# Designing a minibinder for ribosomal protein L16

The target is ribosomal protein L16 from Chlamydomonadales.

Target sequence: MGINNIIMPNTTQLKYGLYGIRALGGRRVAANTIEAVRRTLRRKIKKTARLWVRIAATVPVTRKPLGIRMGKGKGAIDFYATPVRPGQIIFEMDRVPRKVAMQALQAAQYKFPIKLGFVEWS

Starting binder: DRYIEVVDKAFEILREFLREEFGDYKALVEGNVSDDLTTVQLTAYVRTKDGKLYLVYMKVTFDENAEPIGVRPKVKSPEAVEEELSQ

Predicted starting complex, target first:
Amino acid sequence: MGINNIIMPNTTQLKYGLYGIRALGGRRVAANTIEAVRRTLRRKIKKTARLWVRIAATVPVTRKPLGIRMGKGKGAIDFYATPVRPGQIIFEMDRVPRKVAMQALQAAQYKFPIKLGFVEWS
Amino acid sequence: DRYIEVVDKAFEILREFLREEFGDYKALVEGNVSDDLTTVQLTAYVRTKDGKLYLVYMKVTFDENAEPIGVRPKVKSPEAVEEELSQ
């Protein structure tokens, strides 16, 4: 039995980079939030760094029509989101100094609605 | 930056502990820092050269100067790791 497959689900194990940012709690997270954090990380880590986004906001969230009478029974998609679980890795980074990776995590924390932790190979 | 300092120091303590405890090893380390930046919790998934898997928890507490004032390691054997996987 493989060590990482038994103890750590695929979503909690680093696949691409040396450093990871993982969620410490669970909630639904909107696509806009994920993209905003991605851009923040991109700015914090240099052009030579590699960045991976491990989640995708594929679940449509609809809203109730407000005074709109253009069609029958058609709900409009408001935004896309994804559920996030505790321990789930959201982003991975490589080709960055450890200090810079930790600074990026702090920057991501300001914009992410769940407390974030770190993951790294030692 | 205190966040980075306490994380760096906690990892240094963990790495020294793991080297003393296991010799040659490879580990995936995950962790977090308390909101008040006084506590770093680490979990290491340690594979030793003989192929055994250990789970190591370490809690490190820090004073106002980011100096460690407490270290709480806990090592789980391969047998205990197998039991946790069945839950």

Every structure and binding outcome here comes from computation, and nothing has been measured.

Variant 1. What does p.Asp1Lys + p.Arg15Glu + p.Glu30Asp + p.Glu82Arg do to the modelled strength of the complex? Result: It is predicted to weaken it. In the starting design, binder Glu30 forms a salt bridge with target Arg22, while the other three positions only graze the target. The variant has no reliable structure, so the shorter acid cannot be separated from the three charge reversals as a cause.

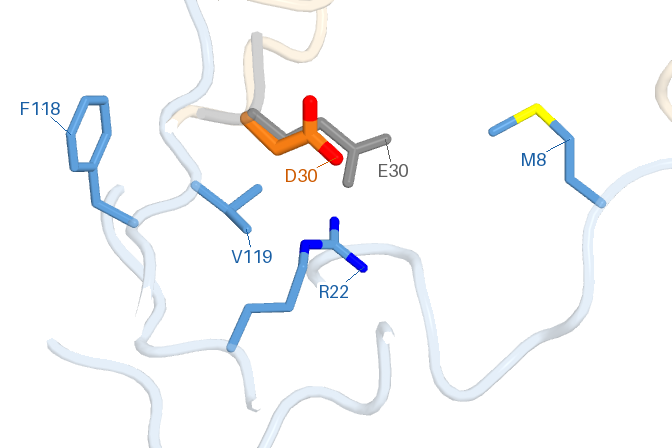
The p.Glu30Asp swap near target Arg22 and Val119, with the old side chain gray, the new one orange and target residues blue. Throughout, dashed lines are the polar contacts of just the one model drawn; the text counts only contacts that most of the models share.

Variant 2. Is p.Leu28Ile + p.Asn32Glu a stronger predicted binder than the best design so far? Result: No, it is computed to be weaker. Binder Leu28 sits on the first strand against target Leu14, Val119 and Trp121, and binder Asn32 rests on target Leu24. Isoleucine branches closer to the backbone and may fit that hydrophobic patch less well, but the new contacts are uncertain.

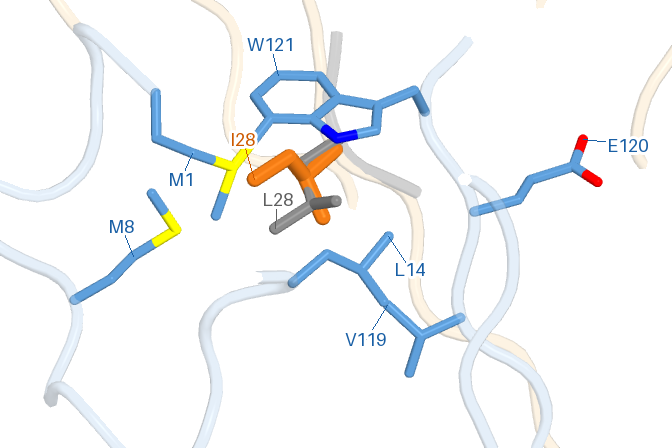
The p.Leu28Ile swap beside target Leu14, Val119 and Trp121.

Variant 3. Is p.Phe11Asp + p.Gly31Leu worth making? Result: Probably not; binding is predicted to fall sharply. Binder Phe11, on the first helix, lies against target Arg98, Phe118 and Glu120, while binder Gly31 pairs backbone to backbone with that same Phe118. No dependable pose emerges. Plausibly, aspartate is repelled by target Glu120, and leucine crowds the paired strands.

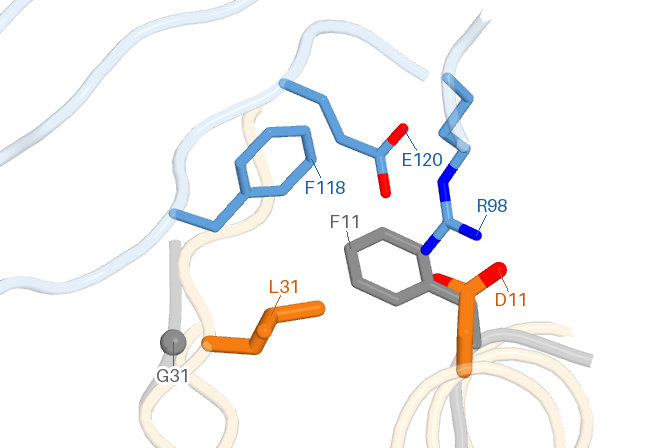
The p.Phe11Asp + p.Gly31Leu swaps with target Arg98, Phe118 and Glu120.

Variant 4. What happens to predicted affinity with p.Ile4Val + p.Glu12Asp + p.Arg15Lys? Result: It holds about steady in the model, and the swaps are not kept. Binder Val4 still touches target Lys99 and Met102 but loses Gln103. Binder Lys15 gains a salt bridge to target Glu120 while approaching the like-charged Arg98, effects that may cancel. Binder position 12 makes no steady contact either way.

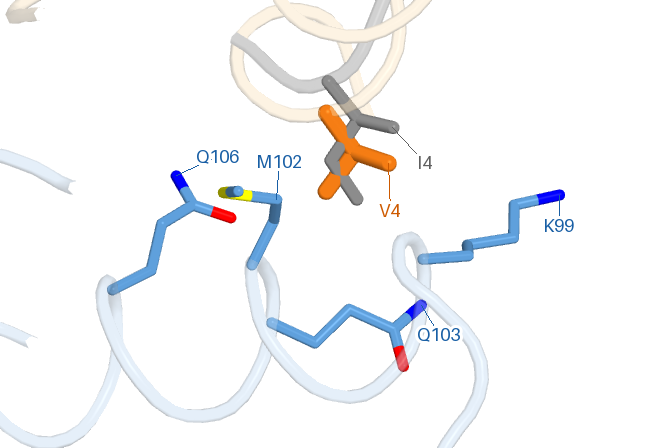
The p.Ile4Val swap near target Lys99, Met102 and Gln103.

Variant 5. What is the verdict on p.Ser34Pro + p.Arg47Lys? Result: Unfavourable; predicted binding goes down. Binder Ser34 brushes target Lys115 from a loop, and binder Arg47 leans on target Ile3. The variant cannot be placed reliably, but proline may distort the loop, where binder Val33 and Asp35 both hold target Lys115.

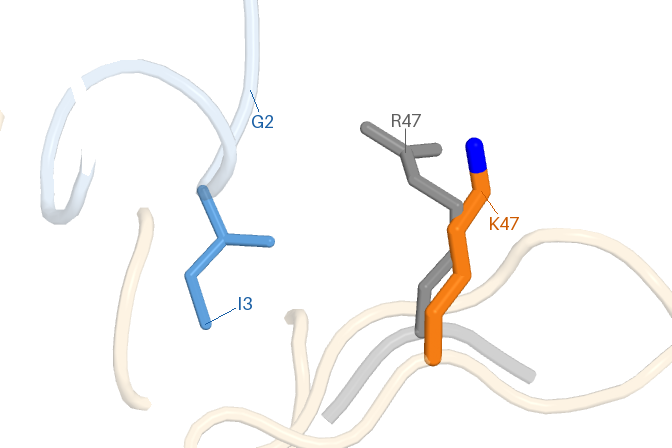
The p.Arg47Lys swap beside target Gly2 and Ile3.

Variant 6. Is it true that p.Ala27Trp + p.Leu28Trp + p.Ser34Asp + p.Arg47Tyr would impair recognition of the target? Result: True; it is predicted to suffer badly. Binder Ala27 makes a backbone hydrogen bond with target Ser122, next to the hydrophobic contacts of binder Leu28. Two adjacent tryptophans may be too bulky here, although four swaps and no trustworthy pose leave the cause open.

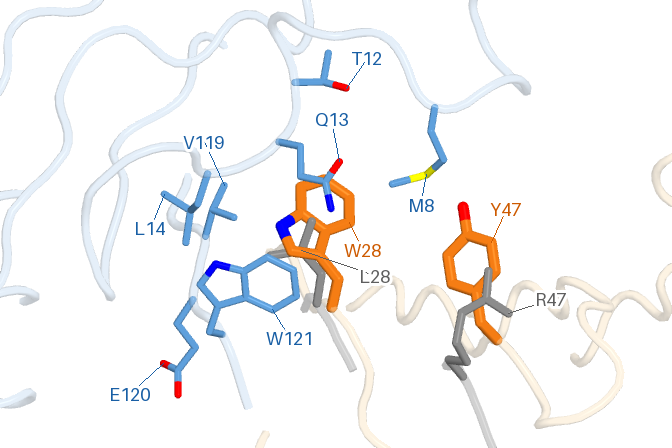
The p.Leu28Trp + p.Arg47Tyr swaps with target Met8, Leu14 and Trp121.

Variant 7. What does p.Arg15Lys + p.Glu30Met do to the modelled strength of the complex? Result: It is predicted to strengthen it, and this becomes the best design so far. Binder Met30 gives up the salt bridge to target Arg22 but still lies against that residue, and now reaches target Met8 and Val119 too. Binder Lys15 only skims target Ser122, and binder Phe11 slips off target Phe118. The wider hydrophobic contact of methionine is the likelier explanation, though it is not tested alone.

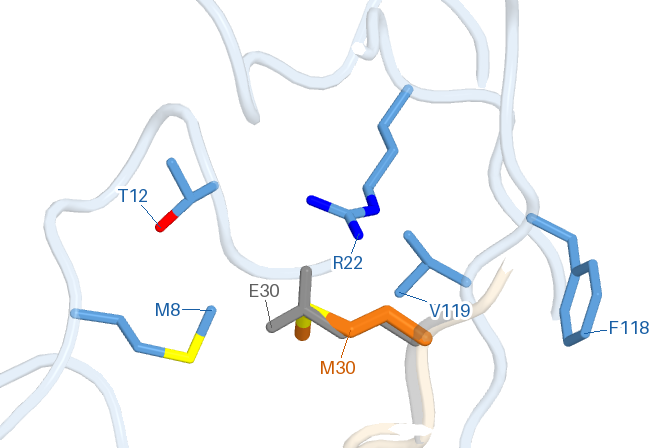
The p.Glu30Met swap among target Met8, Arg22 and Val119.

Variant 8. Is p.Asp8Glu + p.Met30Asp + p.Gly31Tyr + p.Arg47Lys a stronger predicted binder than the best design so far? Result: No, it is expected to be weaker. Binder Glu8 touches target Met102 but loses the salt bridge to Arg98. Binder Asp30 bridges to target Arg22 while giving up Met8 and Val119. Binder Tyr31 adds hydrogen bonds to target Arg98 and Glu120, yet binder Val7 and Leu42 come away from target Phe118. The new polar contacts apparently do not repay these losses.

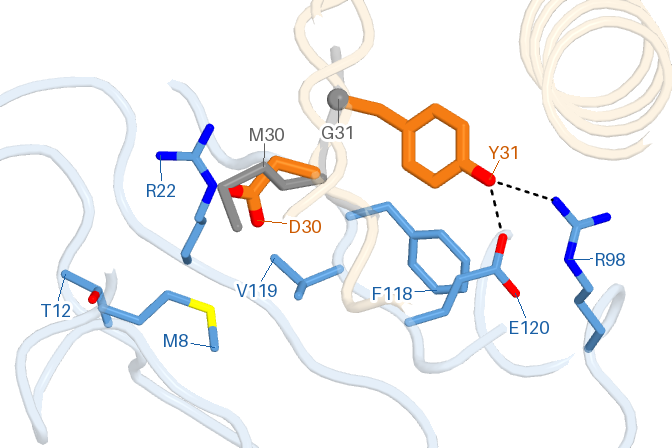
The p.Gly31Tyr + p.Met30Asp swaps with target Arg22, Arg98, Phe118 and Glu120.

Variant 9. Is p.Ile4Glu + p.Val29Ile + p.Met30Asp + p.Gly31Tyr worth making? Result: Probably not; a steep fall in binding is predicted. Binder Ile4 nestles against target Lys99, Met102 and Gln103, and binder Met30 covers target Met8 and Val119. Turning both into acids probably sacrifices hydrophobic packing, but there is no credible pose to confirm it.

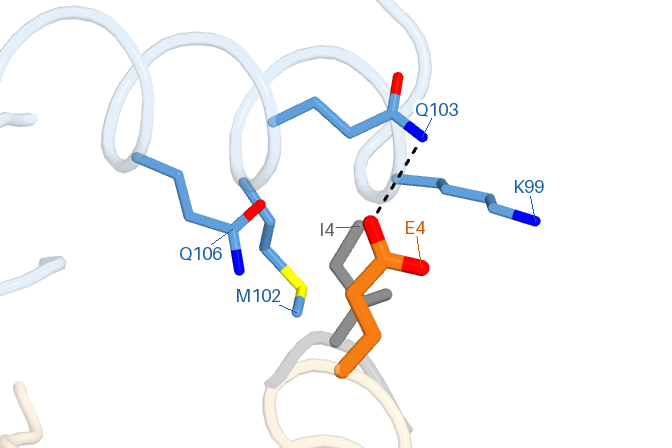
The p.Ile4Glu swap near target Lys99, Met102 and Gln103.

Variant 10. What happens to predicted affinity with p.Asp1Ser + p.Tyr25Ala + p.Leu28Asp? Result: It falls a long way in the model, which finds no settled pose. Binder Asp1 and Tyr25 hardly meet the target, whereas binder Leu28 contacts target Met8, Leu14, Val119 and Trp121. Burying a charge in that greasy patch is the most plausible problem.

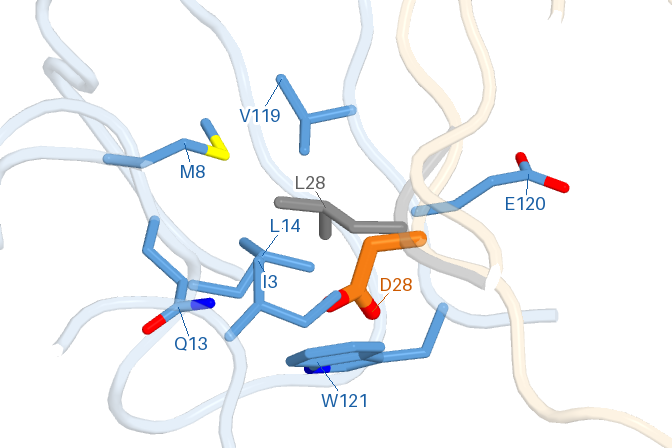
The p.Leu28Asp swap, laid onto the earlier design's pose, with target Leu14, Val119 and Trp121.

Variant 11. What is the verdict on p.Asp8Phe + p.Lys26Ile + p.Leu28Glu + p.Leu53Ile? Result: Strongly unfavourable; predicted binding drops far. The binder loses the acid that pairs with target Arg98 and again points a charge at the hydrophobic patch. Its residues facing target Trp121 and Ile7 change too, and with the structure unresolved no single swap can be blamed.

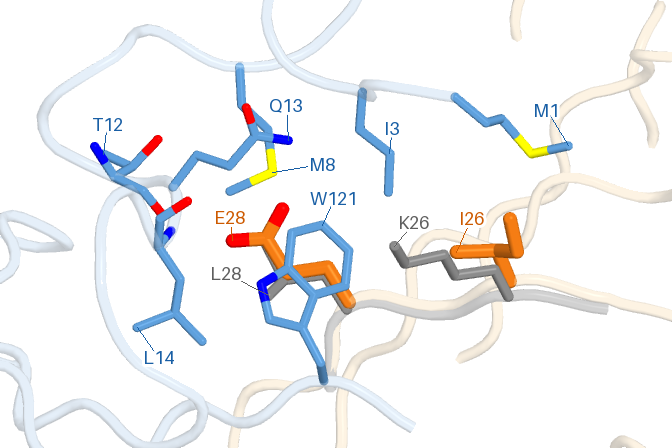
The p.Leu28Glu + p.Lys26Ile swaps, laid onto the earlier design's pose, with target Met8, Leu14 and Trp121.

Variant 12. Is it true that p.Ala27Trp + p.Leu28Phe + p.Ser86Glu would impair recognition? Result: True; a severe loss is predicted. Binder Ser86 has no steady target contact, so suspicion falls on the two strand swaps. Phenylalanine keeps binder position 28 hydrophobic, which hints that size and shape also matter along this strand, though the new arrangement is uncertain.

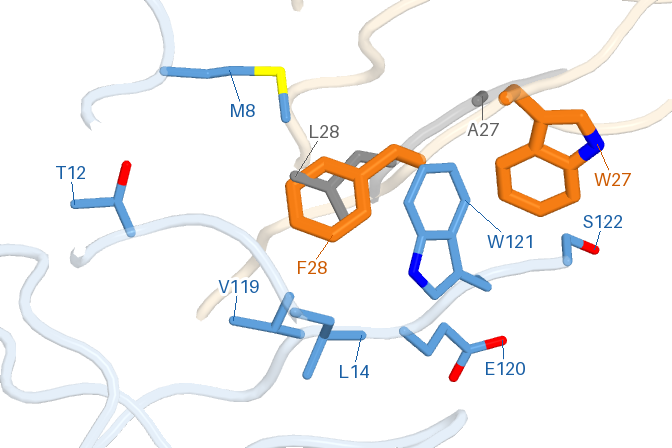
The p.Leu28Phe + p.Ala27Trp swaps beside target Val119, Trp121 and Ser122.

Variant 13. What does p.Asp1Ser + p.Glu12Asp + p.Val29Ile + p.Asn32Glu do to the modelled strength of the complex? Result: It is predicted to strengthen it, and all four swaps carry forward. Binder Ser1 hydrogen-bonds to target Gln106, while binder Asp12 and Glu32 gain salt bridges to target Arg98 and Arg22, respectively. Binder Ile29 keeps the backbone bond to target Glu120. Target Phe118 regains binder Phe11 but loses binder Val7 and Leu42. Each swap has already appeared in a discarded variant, so the benefit may depend on the combination.

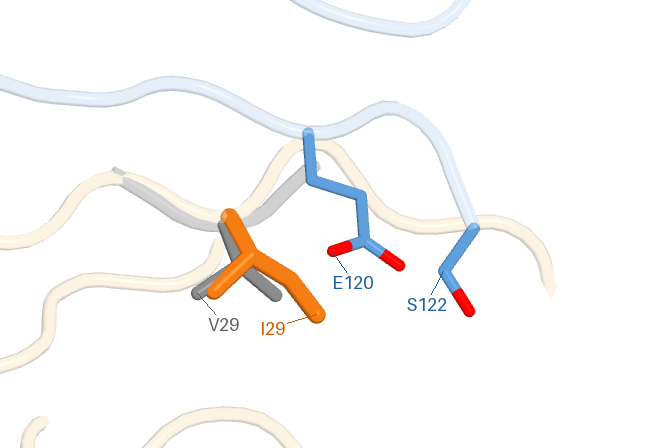
The p.Val29Ile swap beside target Glu120 and Ser122.

Variant 14. Is p.Phe11Tyr + p.Gly31Ala + p.Leu53Tyr + p.Leu85Val a stronger predicted binder than the best design so far? Result: No, it is computed to be much weaker. Binder Ala31 preserves the backbone pairing, but binder Tyr11 loses target Phe118, and binder Asp12 loses its salt bridge. Binder positions 53 and 85 both let go of target Ile7, and 53 also leaves Ile3. Losing packing in two regions may explain the size of the drop.

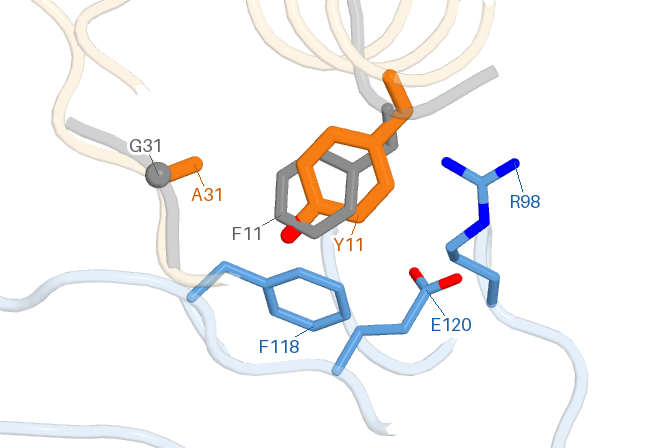
The p.Phe11Tyr + p.Gly31Ala swaps with target Arg98, Phe118 and Glu120.

Variant 15. Is p.Asp8Ser + p.Asp12Glu + p.Leu28Phe + p.Leu53Phe worth making? Result: Probably not; binding is predicted to fall heavily. Both binder aspartates that pair with target Arg98 change, and two interface leucines become larger rings. Weaker charge pairing and crowding could each contribute, but the model offers no firm pose.

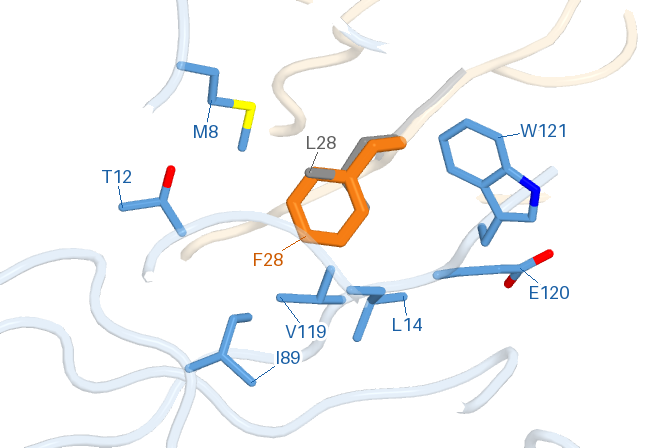
The p.Leu28Phe swap, laid onto the earlier design's pose, with target Leu14, Val119 and Trp121.

Variant 16. What happens to predicted affinity with p.Glu32Asp + p.Leu53Met? Result: It stays about level in the model, and neither swap is kept. Binder Met53 covers target Ile3 and Ile7 as leucine does. The shorter binder Asp32 loses the salt bridge to target Arg22 and most contact with Leu24, while binder Ile4 picks up target Gln106. That salt bridge therefore seems dispensable.

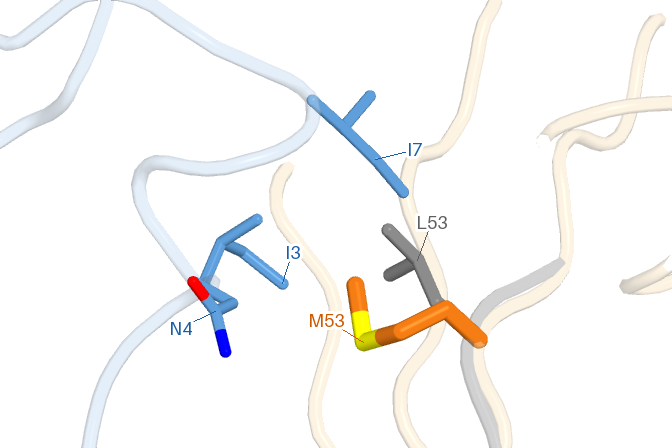
The p.Leu53Met swap beside target Ile3 and Ile7.

Variant 17. What is the verdict on p.Ser1Phe + p.Asp8Tyr? Result: Very unfavourable; predicted binding goes down sharply. Both rings find partners, binder Phe1 on target Gln106 and binder Tyr8 on target Arg98, Lys99 and Met102. However, the hydrogen bond to Gln106 and position 8's salt bridge to Arg98 vanish, suggesting that bulk cannot replace polar pairing here.

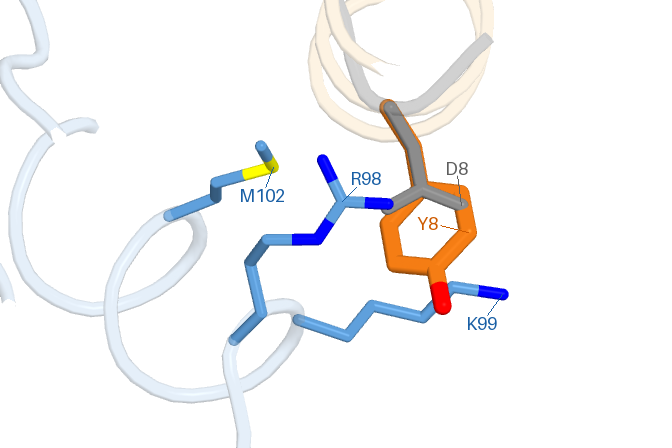
The p.Asp8Tyr swap near target Arg98, Lys99 and Met102.

Variant 18. Is it true that p.Tyr3Leu + p.Asp12Lys would impair recognition? Result: True; a large loss is predicted. Binder Tyr3 rests on target Gln106 and binder Asp12 pairs with target Arg98, but neither replacement holds a steady contact. Binder Asp8 also loses its packing against target Lys99 and Met102. Lysine may be repelled by this positively charged stretch of the target.

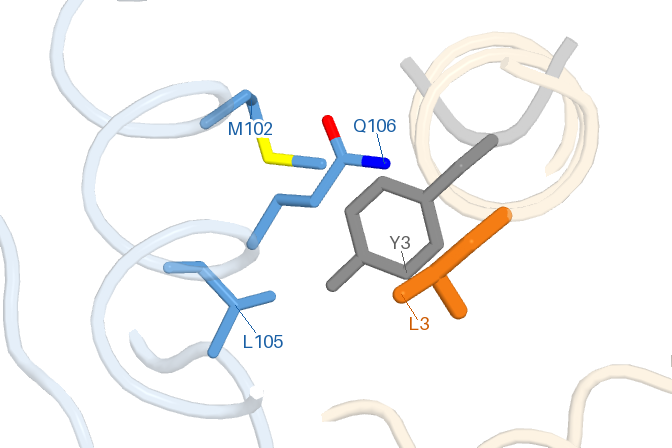
The p.Tyr3Leu swap near target Met102, Leu105 and Gln106.

Variant 19. What does p.Ile4Val + p.Val7Leu + p.Lys26Arg do to the modelled strength of the complex? Result: It is predicted to strengthen it greatly, and all three swaps are kept. Binder Leu7 retains target Met102 and reaches Phe118, while binder Val4 adds target Gln106. Binder Arg26 stays on target Trp121 and hydrogen-bonds to the backbone of Ser122. Binder Tyr3 and Phe11 also gain target Leu105 and Met102, respectively. The helix seems to seat more snugly, though the swaps share the credit.

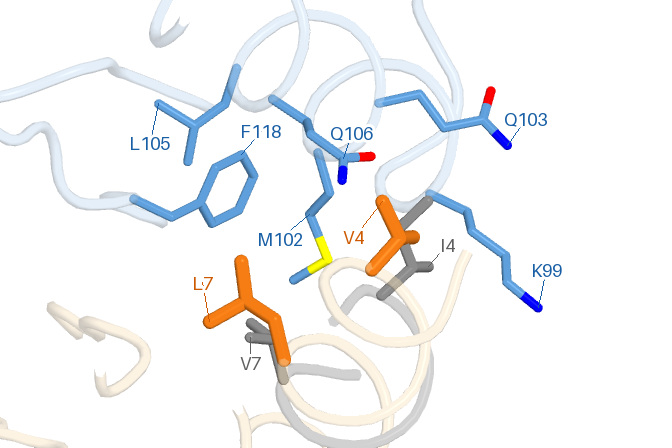
The p.Ile4Val + p.Val7Leu swaps with target Met102, Gln106 and Phe118.

Variant 19 is the overall best, with a confidently modelled interface and far better predicted binding than the start. It carries p.Asp1Ser + p.Ile4Val + p.Val7Leu + p.Glu12Asp + p.Arg15Lys + p.Lys26Arg + p.Val29Ile + p.Glu30Met + p.Asn32Glu.

Final binder: SRYVEVLDKAFDILKEFLREEFGDYRALIMGEVSDDLTTVQLTAYVRTKDGKLYLVYMKVTFDENAEPIGVRPKVKSPEAVEEELSQ

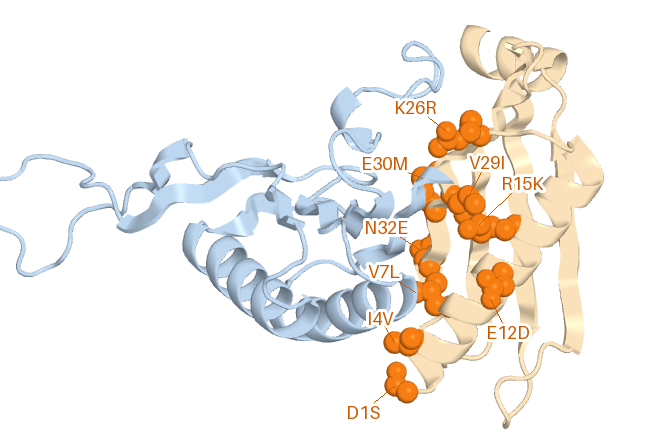
The whole final complex, with the target pale blue, the binder pale orange and side chains that differ from the start as orange spheres.

The predictions favor a binder strand whose positions 27, 29 and 31 pair with the backbone of target Ser122, Glu120 and Phe118. The best designs keep Ala27 and Gly31 small, with Leu28 on the hydrophobic patch and flexible Met30 beside it. Binder Arg26 holds the end of the target strand.

On the binder's first helix, they favor hydrophobic Val4, Leu7 and Phe11 around target Met102 and Phe118, Tyr3 and a polar Ser1 by target Gln106, and aspartates at 8 and 12 facing target Arg98. Near target Ile3 and Ile7, leucine or methionine suits binder position 53, supported by Tyr45 and Leu85.

They disfavor charges or rings at binder position 28, added bulk at 27 and 31, acids at 4, 11 and 30, and loss of the salt bridges to target Arg98. Because every variant combines swaps, these preferences remain inferences from recurring patterns.